The binder covered a surface of a Nudix hydrolase domain-containing protein from Actibacterium where strands bearing aromatic and aliphatic side chains met loops and helical segments, with charged residues at the margins.

Target sequence: MTDRAAFAAIGALPERIEFEAAIVIARDSSDRILMQLRDDIPKIAAPGMWCLFGGGQEGQETLAQAAQREFWEETGVMLGPDELSPFARIATAARPDGVLYAYQSLRLLTPDAIKLGEGAGFAFLTASQIENLPVVRSSRLVIEHFFSQL

Starting minibinder, 94 residues: MTFEEFIDELEDELEELNNPPFSIMFKMVKETAEKLFKMDKESRKKYVDDIDLKEIIDELEEEAEKEKVPVSKREKATILALFMNLLNKAIESK

This is the structural model for those sequences.
Amino acid sequence: MTDRAAFAAIGALPERIEFEAAIVIARDSSDRILMQLRDDIPKIAAPGMWCLFGGGQEGQETLAQAAQREFWEETGVMLGPDELSPFARIATAARPDGVLYAYQSLRLLTPDAIKLGEGAGFAFLTASQIENLPVVRSSRLVIEHFFSQL
Amino acid sequence: MTFEEFIDELEDELEELNNPPFSIMFKMVKETAEKLFKMDKESRKKYVDDIDLKEIIDELEEEAEKEKVPVSKREKATILALFMNLLNKAIESK
Repeated sequence: MTDRAAFAAIGALPERIEFEAAIVIARDSSDRILMQLRDDIPKIAAPGMWCLFGGGQEGQETLAQAAQREFWEETGVMLGPDELSPFARIATAARPDGVLYAYQSLRLLTPDAIKLGEGAGFAFLTASQIENLPVVRSSRLVIEHFFSQL
Repeated sequence: MTFEEFIDELEDELEELNNPPFSIMFKMVKETAEKLFKMDKESRKKYVDDIDLKEIIDELEEEAEKEKVPVSKREKATILALFMNLLNKAIESK
């Protein structure tokens, strides 16, 4: 089980955590970030916005196992446990008292590796391009933090 | 890949989509690809990395208005993603 302390906090976290999910920062060799375009369907979370791939834990999964499973389901890429590095944690407005745990992928990817299983689309985008998109706030803050560390 | 090979792949994808808003995207990609294939690889990367995504959406809306093709919000977003993926492939071409 990955120690939550390995994820650097971005901003204030809830005193009582009621929801945990994993998200993944993946990039290509040029530091473009893999972004998901969410379906623009009424009543889904963050419809028509861009975000990082990821999702909640199921059953007795660890956060790393959830990251691996969700990323594979959504992209067709199976990241190994040694390819996921804890990066950051952040409160999410999507759920009361929720926290997202962002891993970074140590494996560099390309558009040809992605077989989109969920959402309306994907793209590898530069920091500047991401600034001009409607991005889920937690994803935006995580990505901004990531680029500040490069 | 050559420009002609890139266009052949693009046409194959367009045939599968067969949707008027995506025909507009095809024209935009083709015009951009014509510029890219005149550049060396480093210049292509810089050009694509400097693309302002809002300007791409504005151009799509203008062309759609001229051709009287309605484009939904979902279609605009999907077209943007495909446009960028196709151009990212062009960067990787020799």

Helix 5 of the binder lay across target residues L37, W50, F122 and L125, reaching D40 at one end and P111 at the other. Helices 3 and 4 met a neighbouring target patch comprising S30, R32, T126, Q129 and L133. All structures and outcomes were computed rather than measured, with each effect judged by a structure prediction model's score for the interface. Each variant was made from, and compared with, the current lead, initially the starting design.

## A81M

The A81M variant was inferior by the score. Binder A81, in helix 5, had rested against target W50, and with methionine there the model could not place the binder reliably. The helix probably lay too close to the target at this point to admit a long side chain.

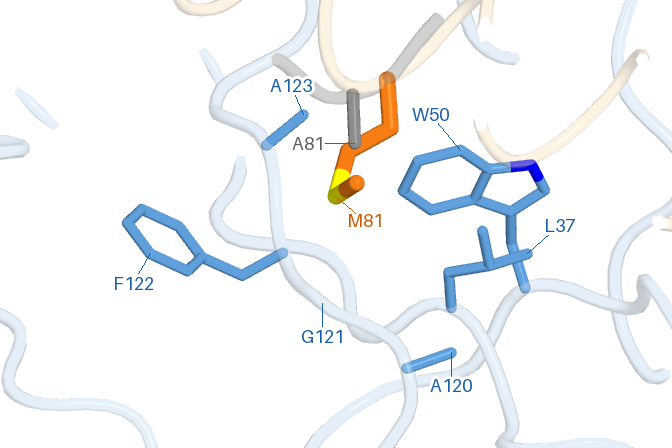
Binder mutation A81M near target W50, G121 and F122, with the old side chain in gray, the new one in orange and target residues in blue. Only one of the repeated predictions is pictured each time, with dashes for its possible hydrogen bonds; the text counts only contacts that most of the models share.

## A81Y

Tyrosine at the same site, A81Y, proved far inferior by the score. An aromatic ring might in principle stack on target W50, which the alanine had touched, but no dependable binding mode emerged. Together with the methionine result, this suggested a limit on size.

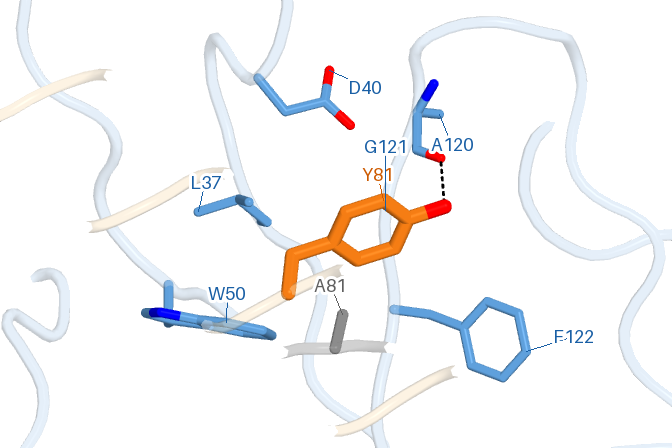
Binder mutation A81Y beside target L37, W50 and F122.

## N88H

By the score, N88H was far inferior to the starting design. Binder N88 had lain against target P111, further along helix 5, whereas the histidine variant had no trustworthy placement. The bulkier ring may have fitted poorly at this edge of the interface.

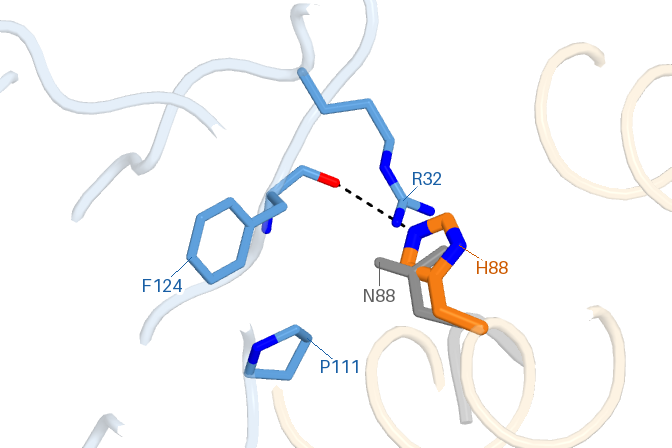
Binder mutation N88H with target R32, P111 and F124.

## D49W

The helix 3 mutation D49W gave a variant far inferior by the score. Binder D49 had formed a salt bridge with target R32 and touched T126. Tryptophan removed the charge and added considerable bulk, and either change could have accounted for the uncertain complex that resulted.

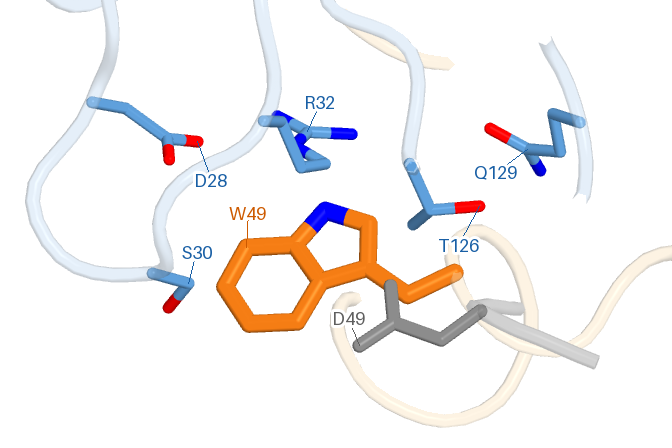
Binder mutation D49W among target S30, R32, T126 and Q129.

## I91P

With I91P, the design was far inferior by the score. Binder I91 had only grazed target R32, yet the variant could not be positioned with confidence. Proline lacks the amide hydrogen needed for helical hydrogen bonding, so disruption of helix 5 was a likelier cause than the loss of that contact.

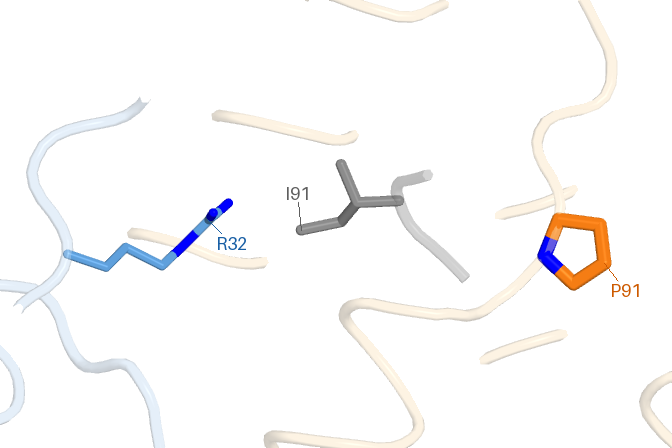
Binder mutation I91P near target R32, with the variant superimposed on the earlier design's pose.

## N85K

N85K was inferior by the score, and the starting design remained the current lead. Both asparagine and lysine at this helix 5 position lay against target F122, so the contacts did not explain the difference.

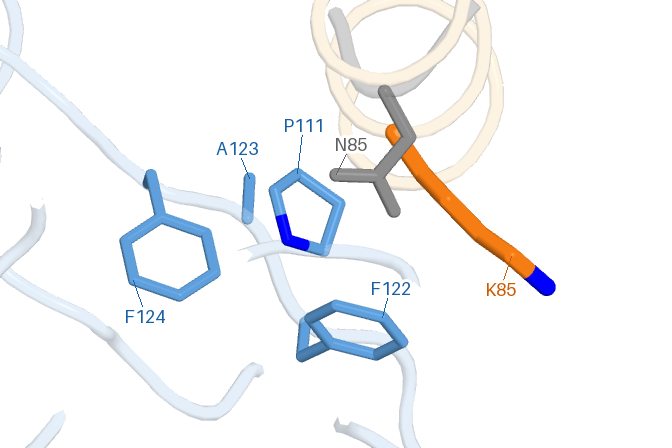
Binder mutation N85K alongside target F122, A123 and F124.

## R74H

The R74H variant was far superior by the score and became the current lead. Binder R74, early in helix 5, had touched target D40, while histidine touched both D39 and D40. Arginine had formed no salt bridge despite these nearby acids, and a compact, largely neutral side chain may have settled against them more easily.

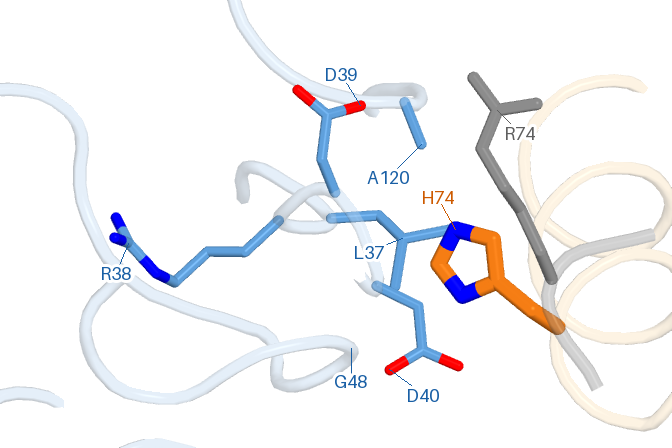
Binder mutation R74H facing target L37, D39 and D40.

## A77H

Adding A77H produced a variant superior by the score, and the mutation was carried forward. Binder A77 had contacted only target L37. Histidine kept that contact, reached P134 and formed a hydrogen bond with W50, apparently filling space that alanine had left empty. Contacts also appeared elsewhere, between binder L53 and target L125, binder H74 and target G48, and binder A81 and target G121.

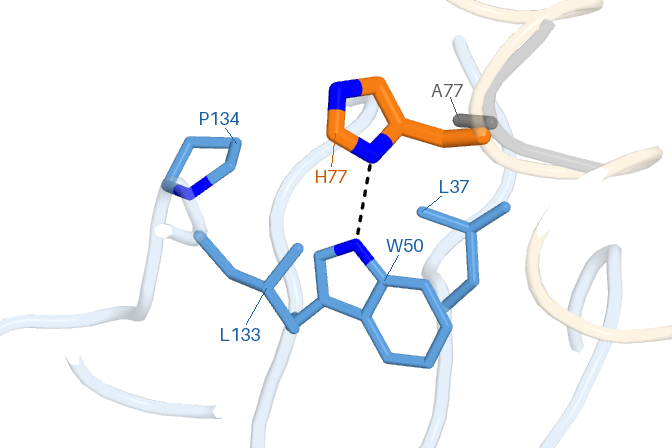
Binder mutation A77H with target L37, W50 and P134.

## H74K

Against the current lead, H74K was far inferior by the score. In that lead, binder H74 touched target L37, D39, D40 and G48 and hydrogen-bonded to the backbone of R38. Lysine retained only the D40 contact, and hydrogen bonds from the binder's I51 backbone to target Q129 and from binder H77 to target W50 also disappeared. As with arginine, a long, flexible cation seemed ill suited to this site.

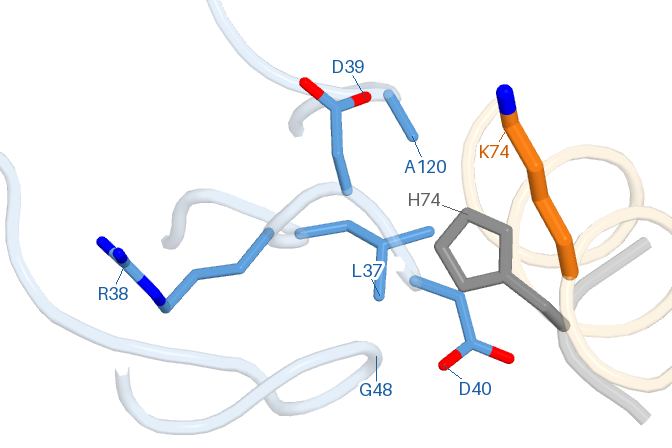
Binder mutation H74K near target L37, R38, D39, D40 and G48.

## N88D

N88D was superior by the score and joined R74H and A77H in the current lead. Binder N88 had by then been hydrogen-bonded to the backbone of target F124. Aspartate instead formed a salt bridge with target R32 and rested on P111. Unlike the histidine tried earlier, it offered a complementary charge without extra bulk, which plausibly explained the gain. Binder K45 also acquired a hydrogen bond to target S30, although it came near the like charge of R32.

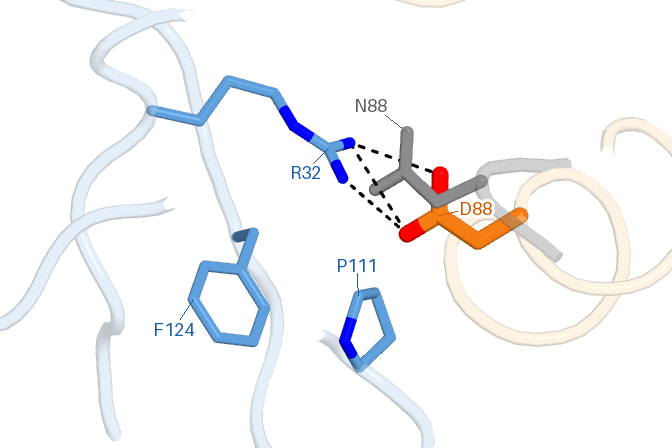
Binder mutation N88D beside target R32, P111 and F124.

## D49G+A81I+M84E

The combination D49G+A81I+M84E was far inferior by the score. In the current lead, binder D49 engaged target S30, R32, T126 and Q129, binder A81 met target W50 and G121, and binder M84 lay on target L125. The variant gave no reliable complex for comparison. Glycine could have loosened helix 3, isoleucine crowded W50, and glutamate put a charge against a nonpolar surface, but their separate effects could not be resolved.

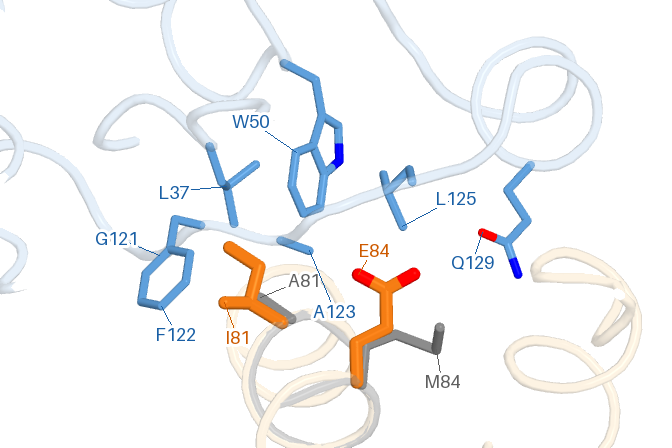
Binder mutations A81I and M84E near target W50, G121 and L125, with the variant superimposed on the earlier design's pose.

## H74L

H74L left the score essentially unchanged, and the current lead kept its histidine. Leucine preserved the contacts with target L37, D39 and D40 but gave up the G48 contact and the hydrogen bond to the R38 backbone. That bond therefore seemed dispensable, provided that a moderately sized, uncharged side chain occupied the site.

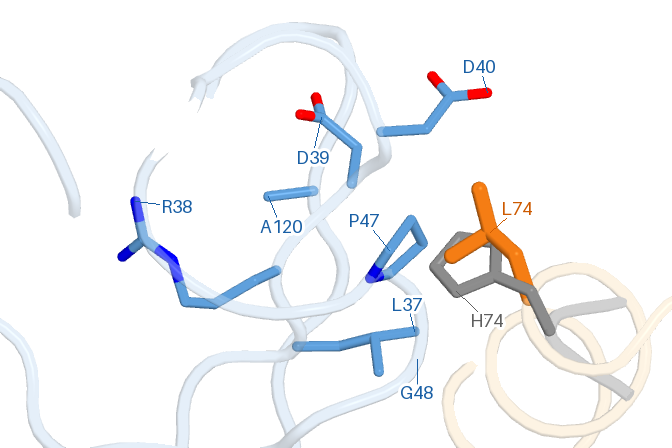
Binder mutation H74L against target L37, R38, D39 and D40.

## F22M+D49N+H74L

Taken together, F22M+D49N+H74L made a variant superior by the score, and all three mutations entered the current lead. Binder position 22, in helix 2, had no consistent target contact before or after. Binder N49 lost the salt bridge to target R32 and the hydrogen bond to S30, but still touched R32 and T126 and kept its backbone hydrogen bond to Q129. Binder L74 lay against target L37, D39 and G48.

Elsewhere, binder K73 gained contacts with target G48 and P134, while binder K45 lost both its hydrogen bond to target S30 and its proximity to the like-charged R32. Because H74L alone had been neutral, the gain presumably required at least one of the other mutations, though neither was isolated.

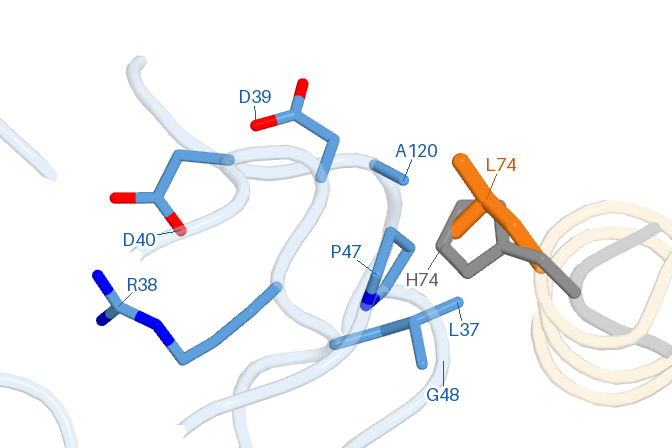
Binder mutation H74L, within the triple variant, near target L37, D39 and G48.

## H77F

By the score, H77F was about level with the current lead, and it was not retained. Phenylalanine kept histidine's packing against target L37, W50 and P134 and added L133, but the hydrogen bond to W50 was lost, as was binder A81's contact with that residue. A ring filling this space appeared to matter more than its polarity.

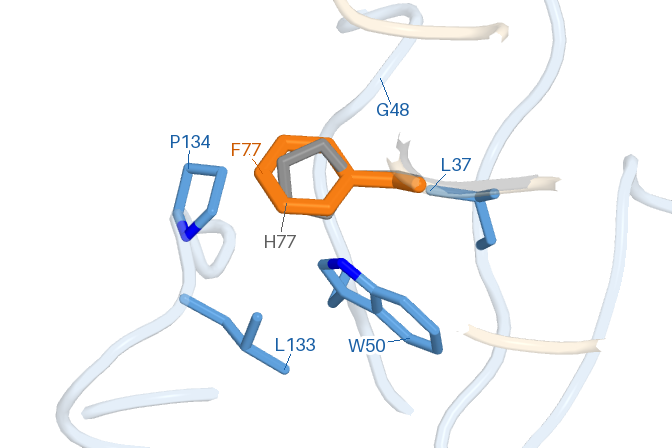
Binder mutation H77F among target L37, W50, L133 and P134.

## L53F

The helix 4 mutation L53F was inferior by the score. Binder L53 had touched target Q129 and L133, and phenylalanine additionally reached L125. However, binder M84 lost its own contact with target L125, and binder K73 left target G48. The larger ring may have displaced neighbouring packing instead of adding to it.

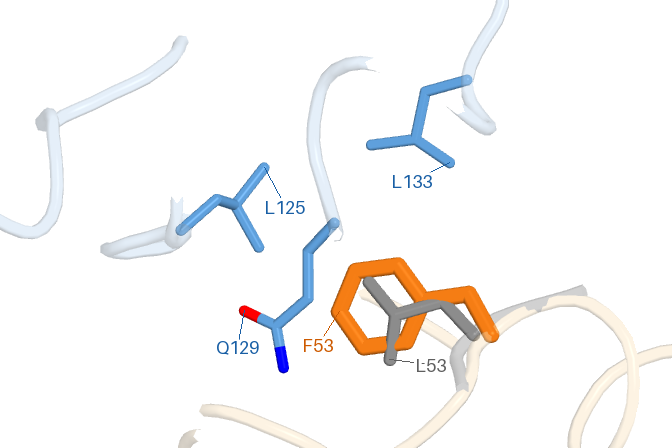
Binder mutation L53F with target L125, Q129 and L133.

## The resulting design and the target's preferences

The best design carried F22M+D49N+R74L+A77H+N88D relative to the start. It was far superior to the starting design by the score, and its interface was predicted with confidence.

Final sequence: MTFEEFIDELEDELEELNNPPMSIMFKMVKETAEKLFKMDKESRKKYVNDIDLKEIIDELEEEAEKEKVPVSKLEKHTILALFMNLLDKAIESK

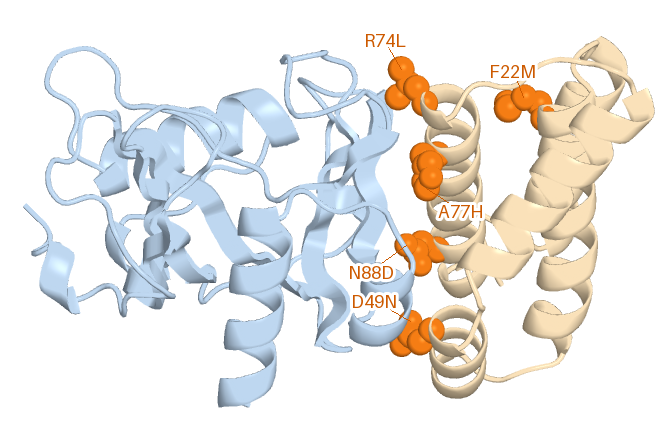
The whole final complex, with the target in pale blue, the binder in pale orange and the side chains that differ from the start as orange spheres.

The predictions favored a binder whose helix 5 matched the changing space and chemistry along the target's strands. Binder position 74 suited histidine or leucine against target L37 and D39, and position 77 suited a ring, histidine or phenylalanine, beside target W50 and P134. One turn later, position 81 fared best as a small alanine, while position 88 favored aspartate opposite target R32. Between them, binder M84 covered target A123 and L125, and binder N85 hydrogen-bonded to the backbone of target F122.

On the neighbouring patch, target Q129 formed hydrogen bonds with the backbone of binder V48, N49 and I51. Here the predictions favored a small polar residue at binder position 49 and leucine over phenylalanine at 53. They disfavored long cationic side chains at 74, lysine at 85, added bulk at 49, 81 or 88, and proline within helix 5.